# Side-chain changes in a minibinder against NapD

The starting design was an 82-residue helical minibinder that laid its second and third helices across the β-strands of the chaperone NapD from Dyella. All structures and binding outcomes described here were computed, not measured.

Target sequence: MSDVHAPRPGAPARDEHHISSLVVLHRPEATDALKAFVDHRPALDIAVQGDCRCVMVCETDSQRAVMDHIDALEALPGVINVSLIYHHVEPRAVMDDVMETGATPRGTDA

Starting design: SRNRERLEKLRKRNQRIVEQAEKIFENSSDSNVRNLVKVFKKATKKLSQKEKVIFMGKYTKTMVQFGLIPKKMLELFLKLIQ

Predicted starting complex, target first:
């Protein structure tokens, strides 16, 4: 194995679908700013709003994009912290499961 | 064969769980619970049925832990996956 870090060639982004859930701890006064922030970002959706906690779903094409959203949220006035509480990744290309997904990847004996 | 048949039964079971959970949550009087259904449908649109069940369970659990939706919603969801 001479070189195992051969990355995907060419088109890096957009090959993955990331679904994340974020908990935003914030002062109550930041609620309107959070709503405005989300309204301008189709990747973010507020799932639940409490007094000092807001839960968002974040859909992105990469893990970096998730982290960029977290950084931007943490920079808002009145936001105390942002926690990533769920993160799921799947290939953006079709997850075909016709043959190869036989739950038992056991060939012979088999 | 038997493995493929077993996998297909599991997929259909998970599909029924998702559909029943969405119906239960959509009929809730709690607006946060109804909002959660909209988010589930949007966020899980491209997920497999198994991944949808996992997502819904973890998300519902977290919402209950933060006191944002009623505890009974998690109880109802867990009954569906039994």
């Amino acid at each position: 194995m001479s070189d195992v870090h051969a990355p995907r060639p060419g088109a890096p982004a957009r090959d993955e679908h990331h679904i994340s859930s974020l908990v935003v701890l914030h002062r109550p006064e930041a609620t309107d700013a959070l709503k405005a922030f989300v309204d301008h970002r189709p990747a973010l959706d507020i799932a639940v709003q409490g007094d000092c906690r807001c839960v968002m779903v974040c859909e992105t094409d990469s893990q970096r994009a998730v982290m960029d959203h977290i950084d931007a949220l943490e920079a808002l006035p009145g936001v105390i912290n942002v926690s990533l509480i769920y993160h799921h990744v799947e290939p953006r290309a079709v997850m075909d499961d016709v043959m190869e997904t036989g739950a038992t990847p056991r060939g012979t004996d088999a | 064969s038997r493995n493929r048949e077993r996998l297909e039964k599991l997929r259909k079971r998970n599909q029924r769980i998702v559909e029943q959970a969405e119906k239960i949550f959509e009929n809730s009087s709690d607006s946060n619970v109804r909002n959660l259904v909209k988010v589930f449908k949007k966020a899980t649109k491209k997920l497999s049925q198994k991944e949808k069940v996992i997502f819904m369970g973890k998300y519902t659990k977290t919402m209950v832990q933060f006191g944002l939706i009623p505890k009974k919603m998690l109880e109802l969801f867990l009954k569906l996956i039994q």

At the centre, binder Val39, Tyr59 and Met63 covered a nonpolar patch formed by target Ala47, Val48, Val55 and Val57. Binder Leu47 rested on target Ile19, and binder Phe55 on target Tyr86. At the polar rim, binder Lys42 formed a salt bridge with target Asp45.

## 1. E51S/F66L

Predicted affinity increased with E51S/F66L, both in helix 3. Binder Glu51 had hydrogen-bonded to target His88; serine kept that bond and added target Glu90, which binder Ser48 now also engaged. Leu66 covered target Val23 and Arg53 as phenylalanine had. Removing a negative charge near Glu90 may explain the gain, although neither change was tested alone. This variant became the incumbent.

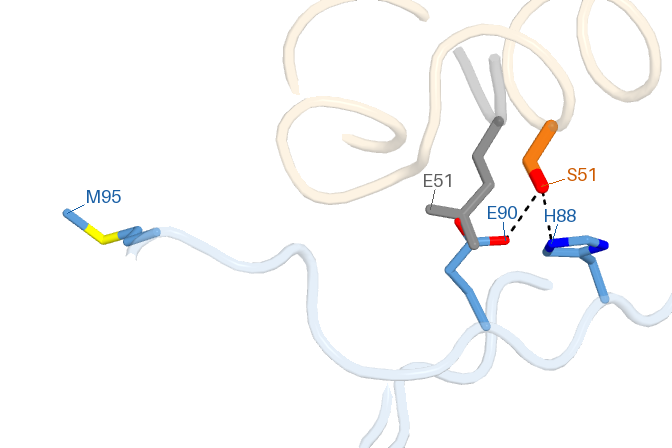
E51S is shown with the old side chain in gray, the new one in orange, and target His88, Glu90 and Met95 in blue. Each close-up shows one of several predicted models, with close polar atoms joined by dashes; a bond that most other predictions lack is treated as absent in the text.

## 2. L47S

L47S was predicted to be harmful. From the loop between helices 2 and 3, binder Leu47 had packed against target Ile19, His88 and Glu90. Serine only grazed Glu90, the binder shifted, and neighbouring contacts were lost. A small polar side chain probably could not anchor this loop.

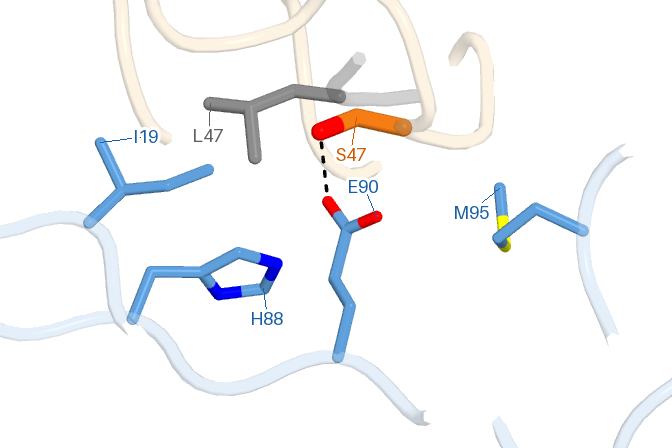
L47S is shown beside target Ile19, His88 and Glu90.

## 3. V39Y/S51H

V39Y/S51H was predicted to bind worse than the incumbent. Binder Val39 had fitted against target Asp45, Ala47 and Val57, while Ser51 bonded to target His88 and Glu90. The variant could not be placed reliably, so its contacts were unknown, but either ring may have crowded a site suited to a small residue.

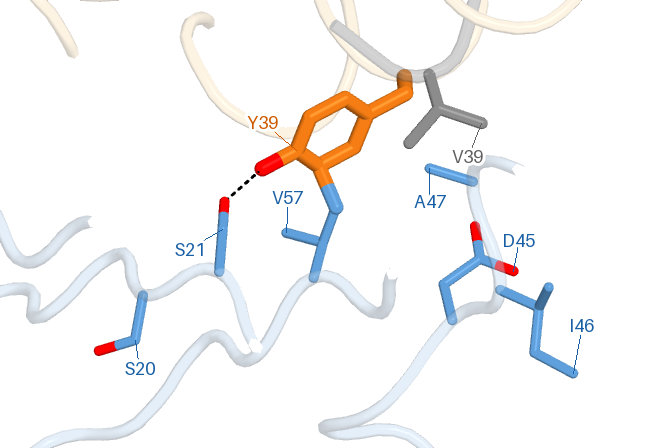
V39Y is shown among target Asp45, Ala47 and Val57.

## 4. L47Y/S48A/F55M

With L47Y/S48A/F55M, predicted affinity decreased sharply, and no dependable binding arrangement emerged. Alanine removed the hydroxyl that binder Ser48 had offered target Glu90. The other changes reshaped binder Leu47 and Phe55, which had shared target Ile19, with Phe55 also reaching target Val57 and Tyr86. Any of the three could have contributed.

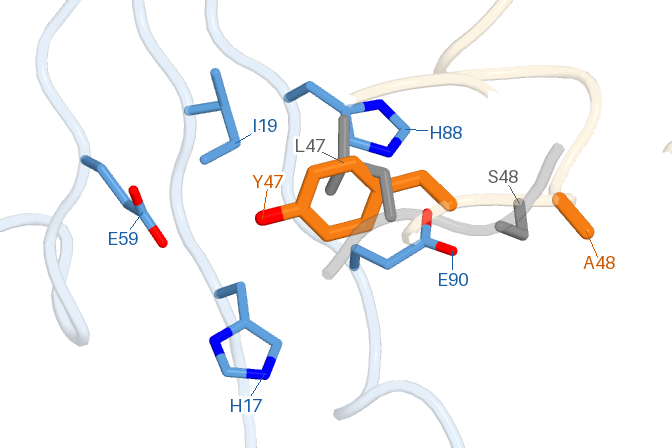
L47Y/S48A is shown near target Ile19, His88 and Glu90, with the variant laid onto the incumbent's pose.

## 5. R4L/F55D/K58N

R4L/F55D/K58N was predicted to be severely damaging. Binder Arg4 in helix 1 had made no lasting contact, whereas Phe55 and Lys58 had both leaned on target Tyr86. The new placement was uncertain. Putting aspartate on the nonpolar surface beneath Phe55 was a plausible cause, since burying a charge is costly, but that change was not isolated.

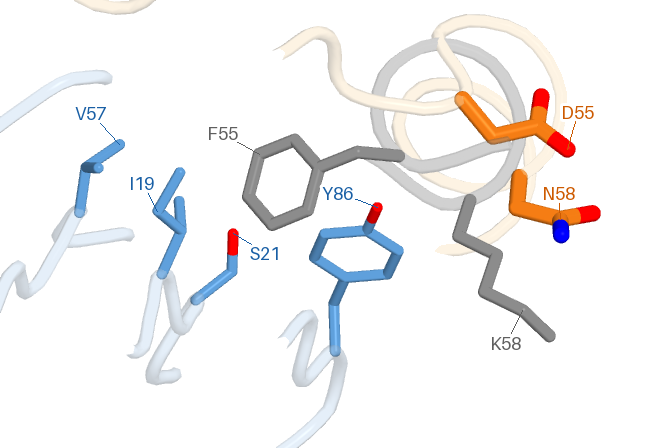
F55D/K58N is shown with target Ile19, Ser21, Val57 and Tyr86.

## 6. V39L/Y59V

The pair V39L/Y59V was expected to hurt. Binder Leu39 kept valine's partners, but Val59 only brushed target Ser21, whereas tyrosine had covered Ser21, Ala47 and Val57. The binder moved, and its Asn35 lost hydrogen bonds to the target backbone at Ile46 and Ala47. Enlarging one helix's side chain while shrinking the other's may have tilted the interface.

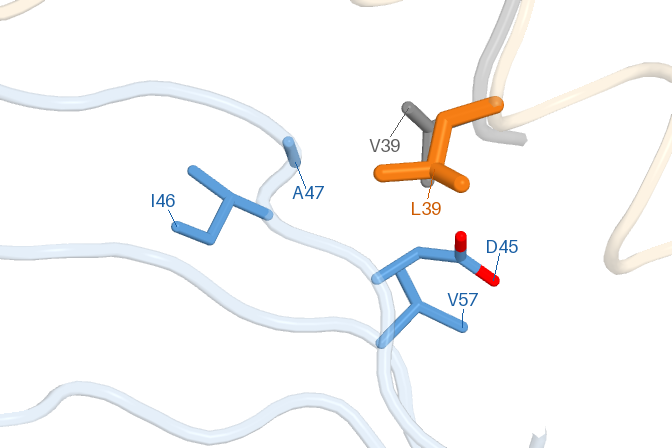
V39L is shown against target Asp45, Ile46, Ala47 and Val57.

## 7. N35L/L47R

N35L/L47R was predicted to bind far worse and yielded no trustworthy pose. A leucine side chain cannot make the hydrogen bonds that binder Asn35 had formed with the target backbone. Arginine at binder position 47 introduced a charge where leucine had met nonpolar target Ile19. Either mismatch could have been responsible.

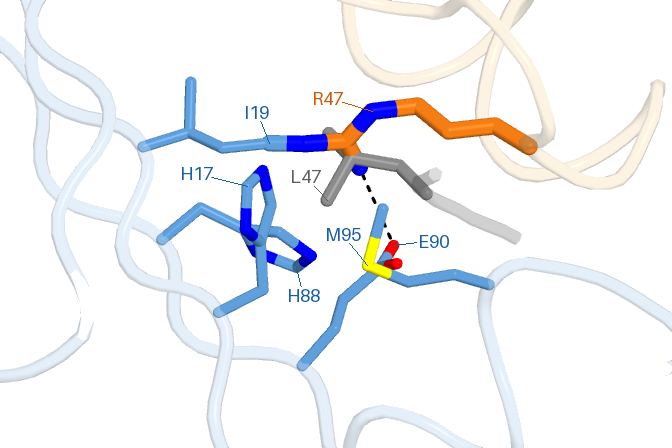
L47R is shown near target His17, Ile19, His88 and Glu90.

## 8. I54T

I54T was predicted to be harmless but brought no gain, so the incumbent stayed. Binder Ile54 in helix 3 had only skimmed target Tyr86, and threonine made no consistent contact. Although the pose moved, this position seemed to contribute little.

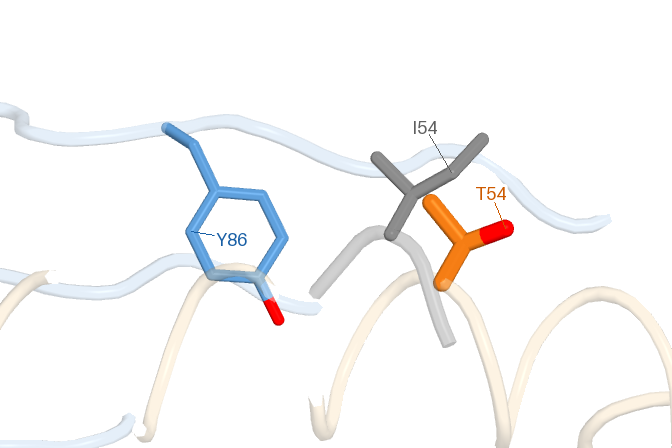
I54T is shown next to target Tyr86.

## 9. N35W/A43Q/L47M

Predicted affinity decreased steeply with N35W/A43Q/L47M. Tryptophan replaced the binder amide that had bonded to the backbone of target Ile46 and Ala47. Glutamine enlarged binder Ala43, which had touched target Val57, and flexible methionine replaced binder Leu47. Without a reliable pose, the contacts could not show which mattered most.

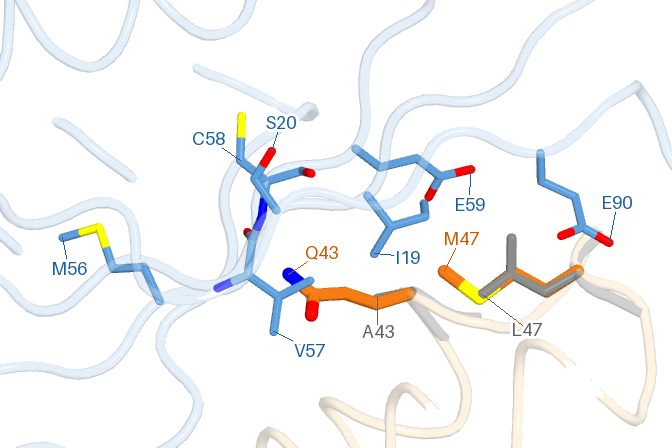
A43Q/L47M is shown near target Ile19, Val57, Glu59 and Glu90, with the variant overlaid on the incumbent's pose.

## 10. K42R/S48N/M63I

K42R/S48N/M63I was predicted to be very harmful. Binder Lys42 had paired with target Asp45, Ser48 had bonded to target Glu90, and Met63 had lain on target Val48 and Val55. Each change preserved broad chemical character, yet no convincing complex formed, suggesting that shape mattered at one or more of these sites.

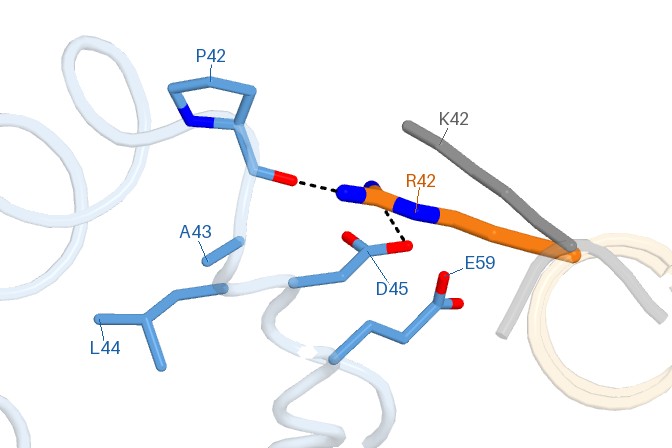
K42R is shown with target Asp45 and Glu59.

## 11. A43H

A43H was predicted to be advantageous and was carried forward. In helix 2, binder Ala43 had touched only target Val57. Histidine retained that contact and hydrogen-bonded to target Asp45 and Glu59. Its ring can both pack and donate hydrogen bonds, which probably suited this border between nonpolar and acidic surface.

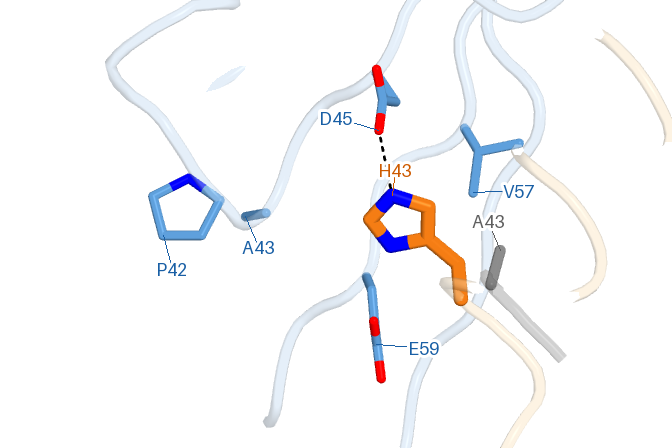
A43H is shown among target Asp45, Val57 and Glu59.

## 12. L7R

L7R was predicted to be tolerated, with no clear advantage, and was not kept. Neither leucine nor arginine at this helix 1 position held a steady contact with the target.

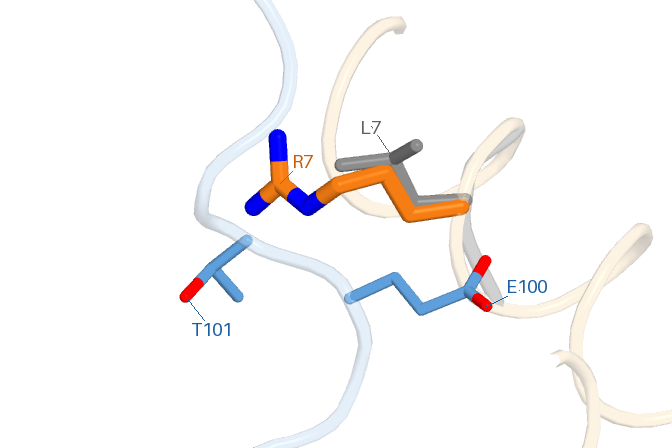
L7R is shown with target Glu100 and Thr101, with the old binder laid onto the new pose.

## 13. K46N/S48L/L66W

K46N/S48L/L66W was expected to hurt greatly. Binder Lys46 had rested on target His17 and Leu66 on target Val23, but the variant's position could not be resolved. Once again, loss of the binder Ser48 hydroxyl beside target Glu90 accompanied a large decline, although the shorter asparagine or bulky tryptophan could also have contributed.

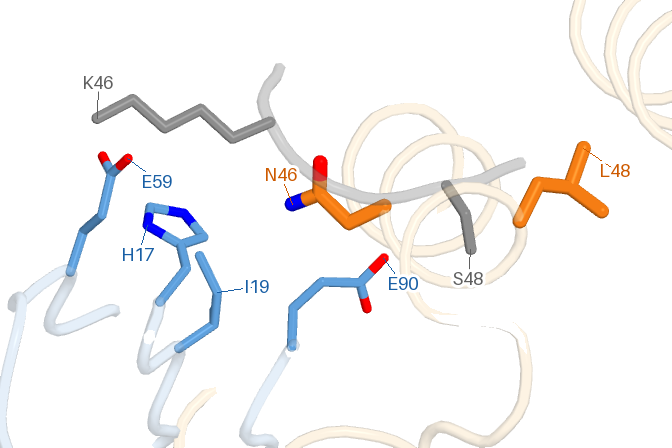
K46N/S48L is shown near target His17, Ile19 and Glu90, with the variant superimposed on the incumbent's pose.

## 14. R4K/N32E/V39I

Predicted affinity decreased with R4K/N32E/V39I. Binder position 4 still lacked a stable contact, Glu32 stayed on target Val48, and Ile39 kept valine's partners. Binder Leu36 lost target Val48, while Tyr59 gained target Val55. Isoleucine's extra bulk may have nudged helix 2, but the contacts gave no clear explanation.

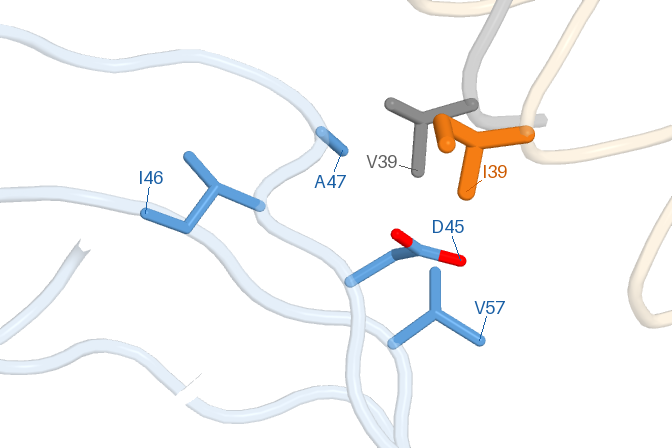
V39I is shown against target Asp45, Ala47 and Val57.

## 15. Y59L

Y59L was predicted to bind far better and became the incumbent. Binder Tyr59 had covered target Ala47 and Val57, while leucine touched only Val57. Some other contacts also lapsed, but binder Phe55 gained target Ser20 and Ser21, and binder Ser51 settled against target His88. Leucine may have let helix 3 seat better while retaining the reach that valine, tried earlier alongside V39L, had lacked.

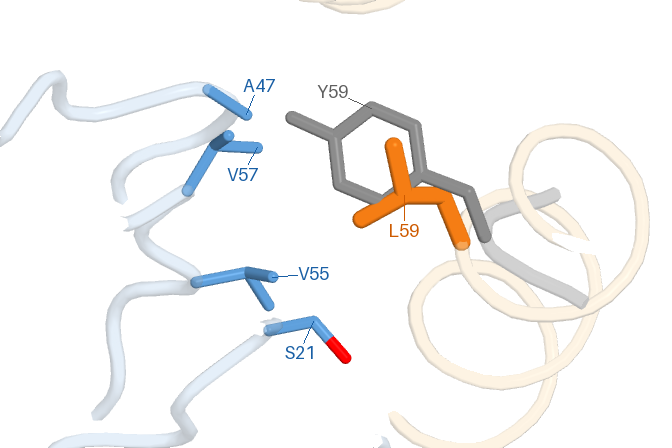
Y59L is shown with target Ser21, Ala47, Val55 and Val57.

## 16. N32R/I54V/M63A

N32R/I54V/M63A was predicted to be helpful and was kept. Binder Arg32 remained on target Val48, and Val54 drew back from target Tyr86. Ala63 scarcely reached target Val48 and Val55, which methionine had covered. Meanwhile, binder Leu36 gained a backbone-to-backbone hydrogen bond with target Ala47 and regained Val48, and binder Thr62 met target Val55. Less bulk may have allowed a closer fit, though no single change could be credited.

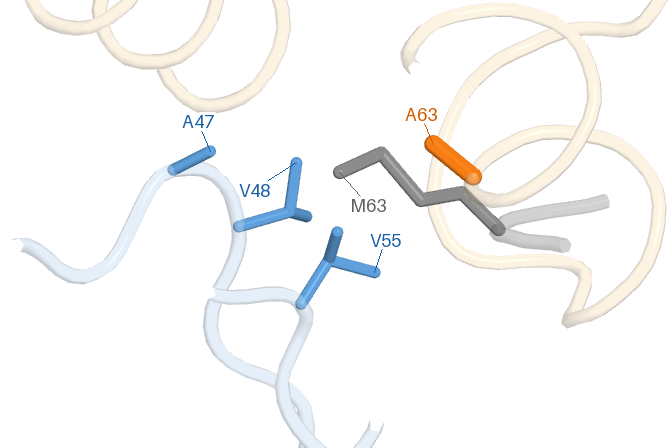
M63A is shown beside target Ala47, Val48 and Val55.

## The final design and what NapD wants

Variant 16 was the best overall and was predicted to bind far better than the start. It carried N32R/A43H/E51S/I54V/Y59L/M63A/F66L.

Final design: SRNRERLEKLRKRNQRIVEQAEKIFENSSDSRVRNLVKVFKKHTKKLSQKSKVVFMGKLTKTAVQLGLIPKKMLELFLKLIQ

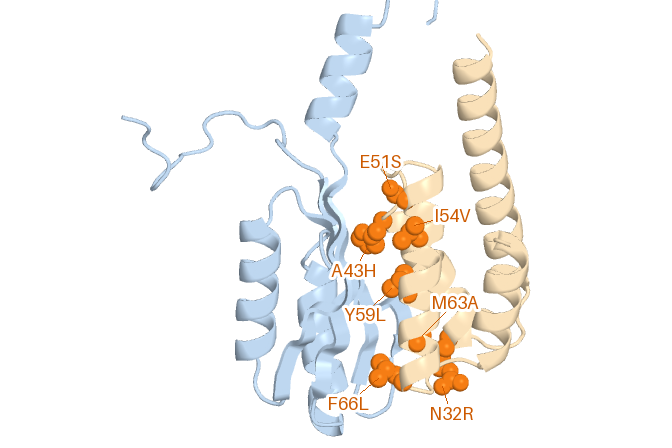
The whole final complex is shown with the target in pale blue, the binder in pale orange, and side chains that differ from the start as orange spheres.

The predictions favored a compact nonpolar centre, with binder Val39 and Leu59 over target Val57, flanked by binder Leu47 and Phe55 on target Ile19. Single changes supported leucine at both 47 and 59. Alanine at 63 and leucine at 66 were favored only in combination with other changes.

Around that centre, the predictions favored hydrogen-bond donors and complementary charge. Binder His43 met target Asp45 and Glu59, binder Lys42 paired with Asp45, binder Ser48 and Ser51 held target Glu90, and binder Asn35 bonded to the target backbone. Of these, only His43 was tested alone.

Binder positions 7 and 54 tolerated the single changes tried. The predictions argued against serine at 47 and, less certainly because the changes came in groups, against enlarging Val39, placing a charge at 55, or giving up the side-chain hydrogen bonds of Asn35 and Ser48.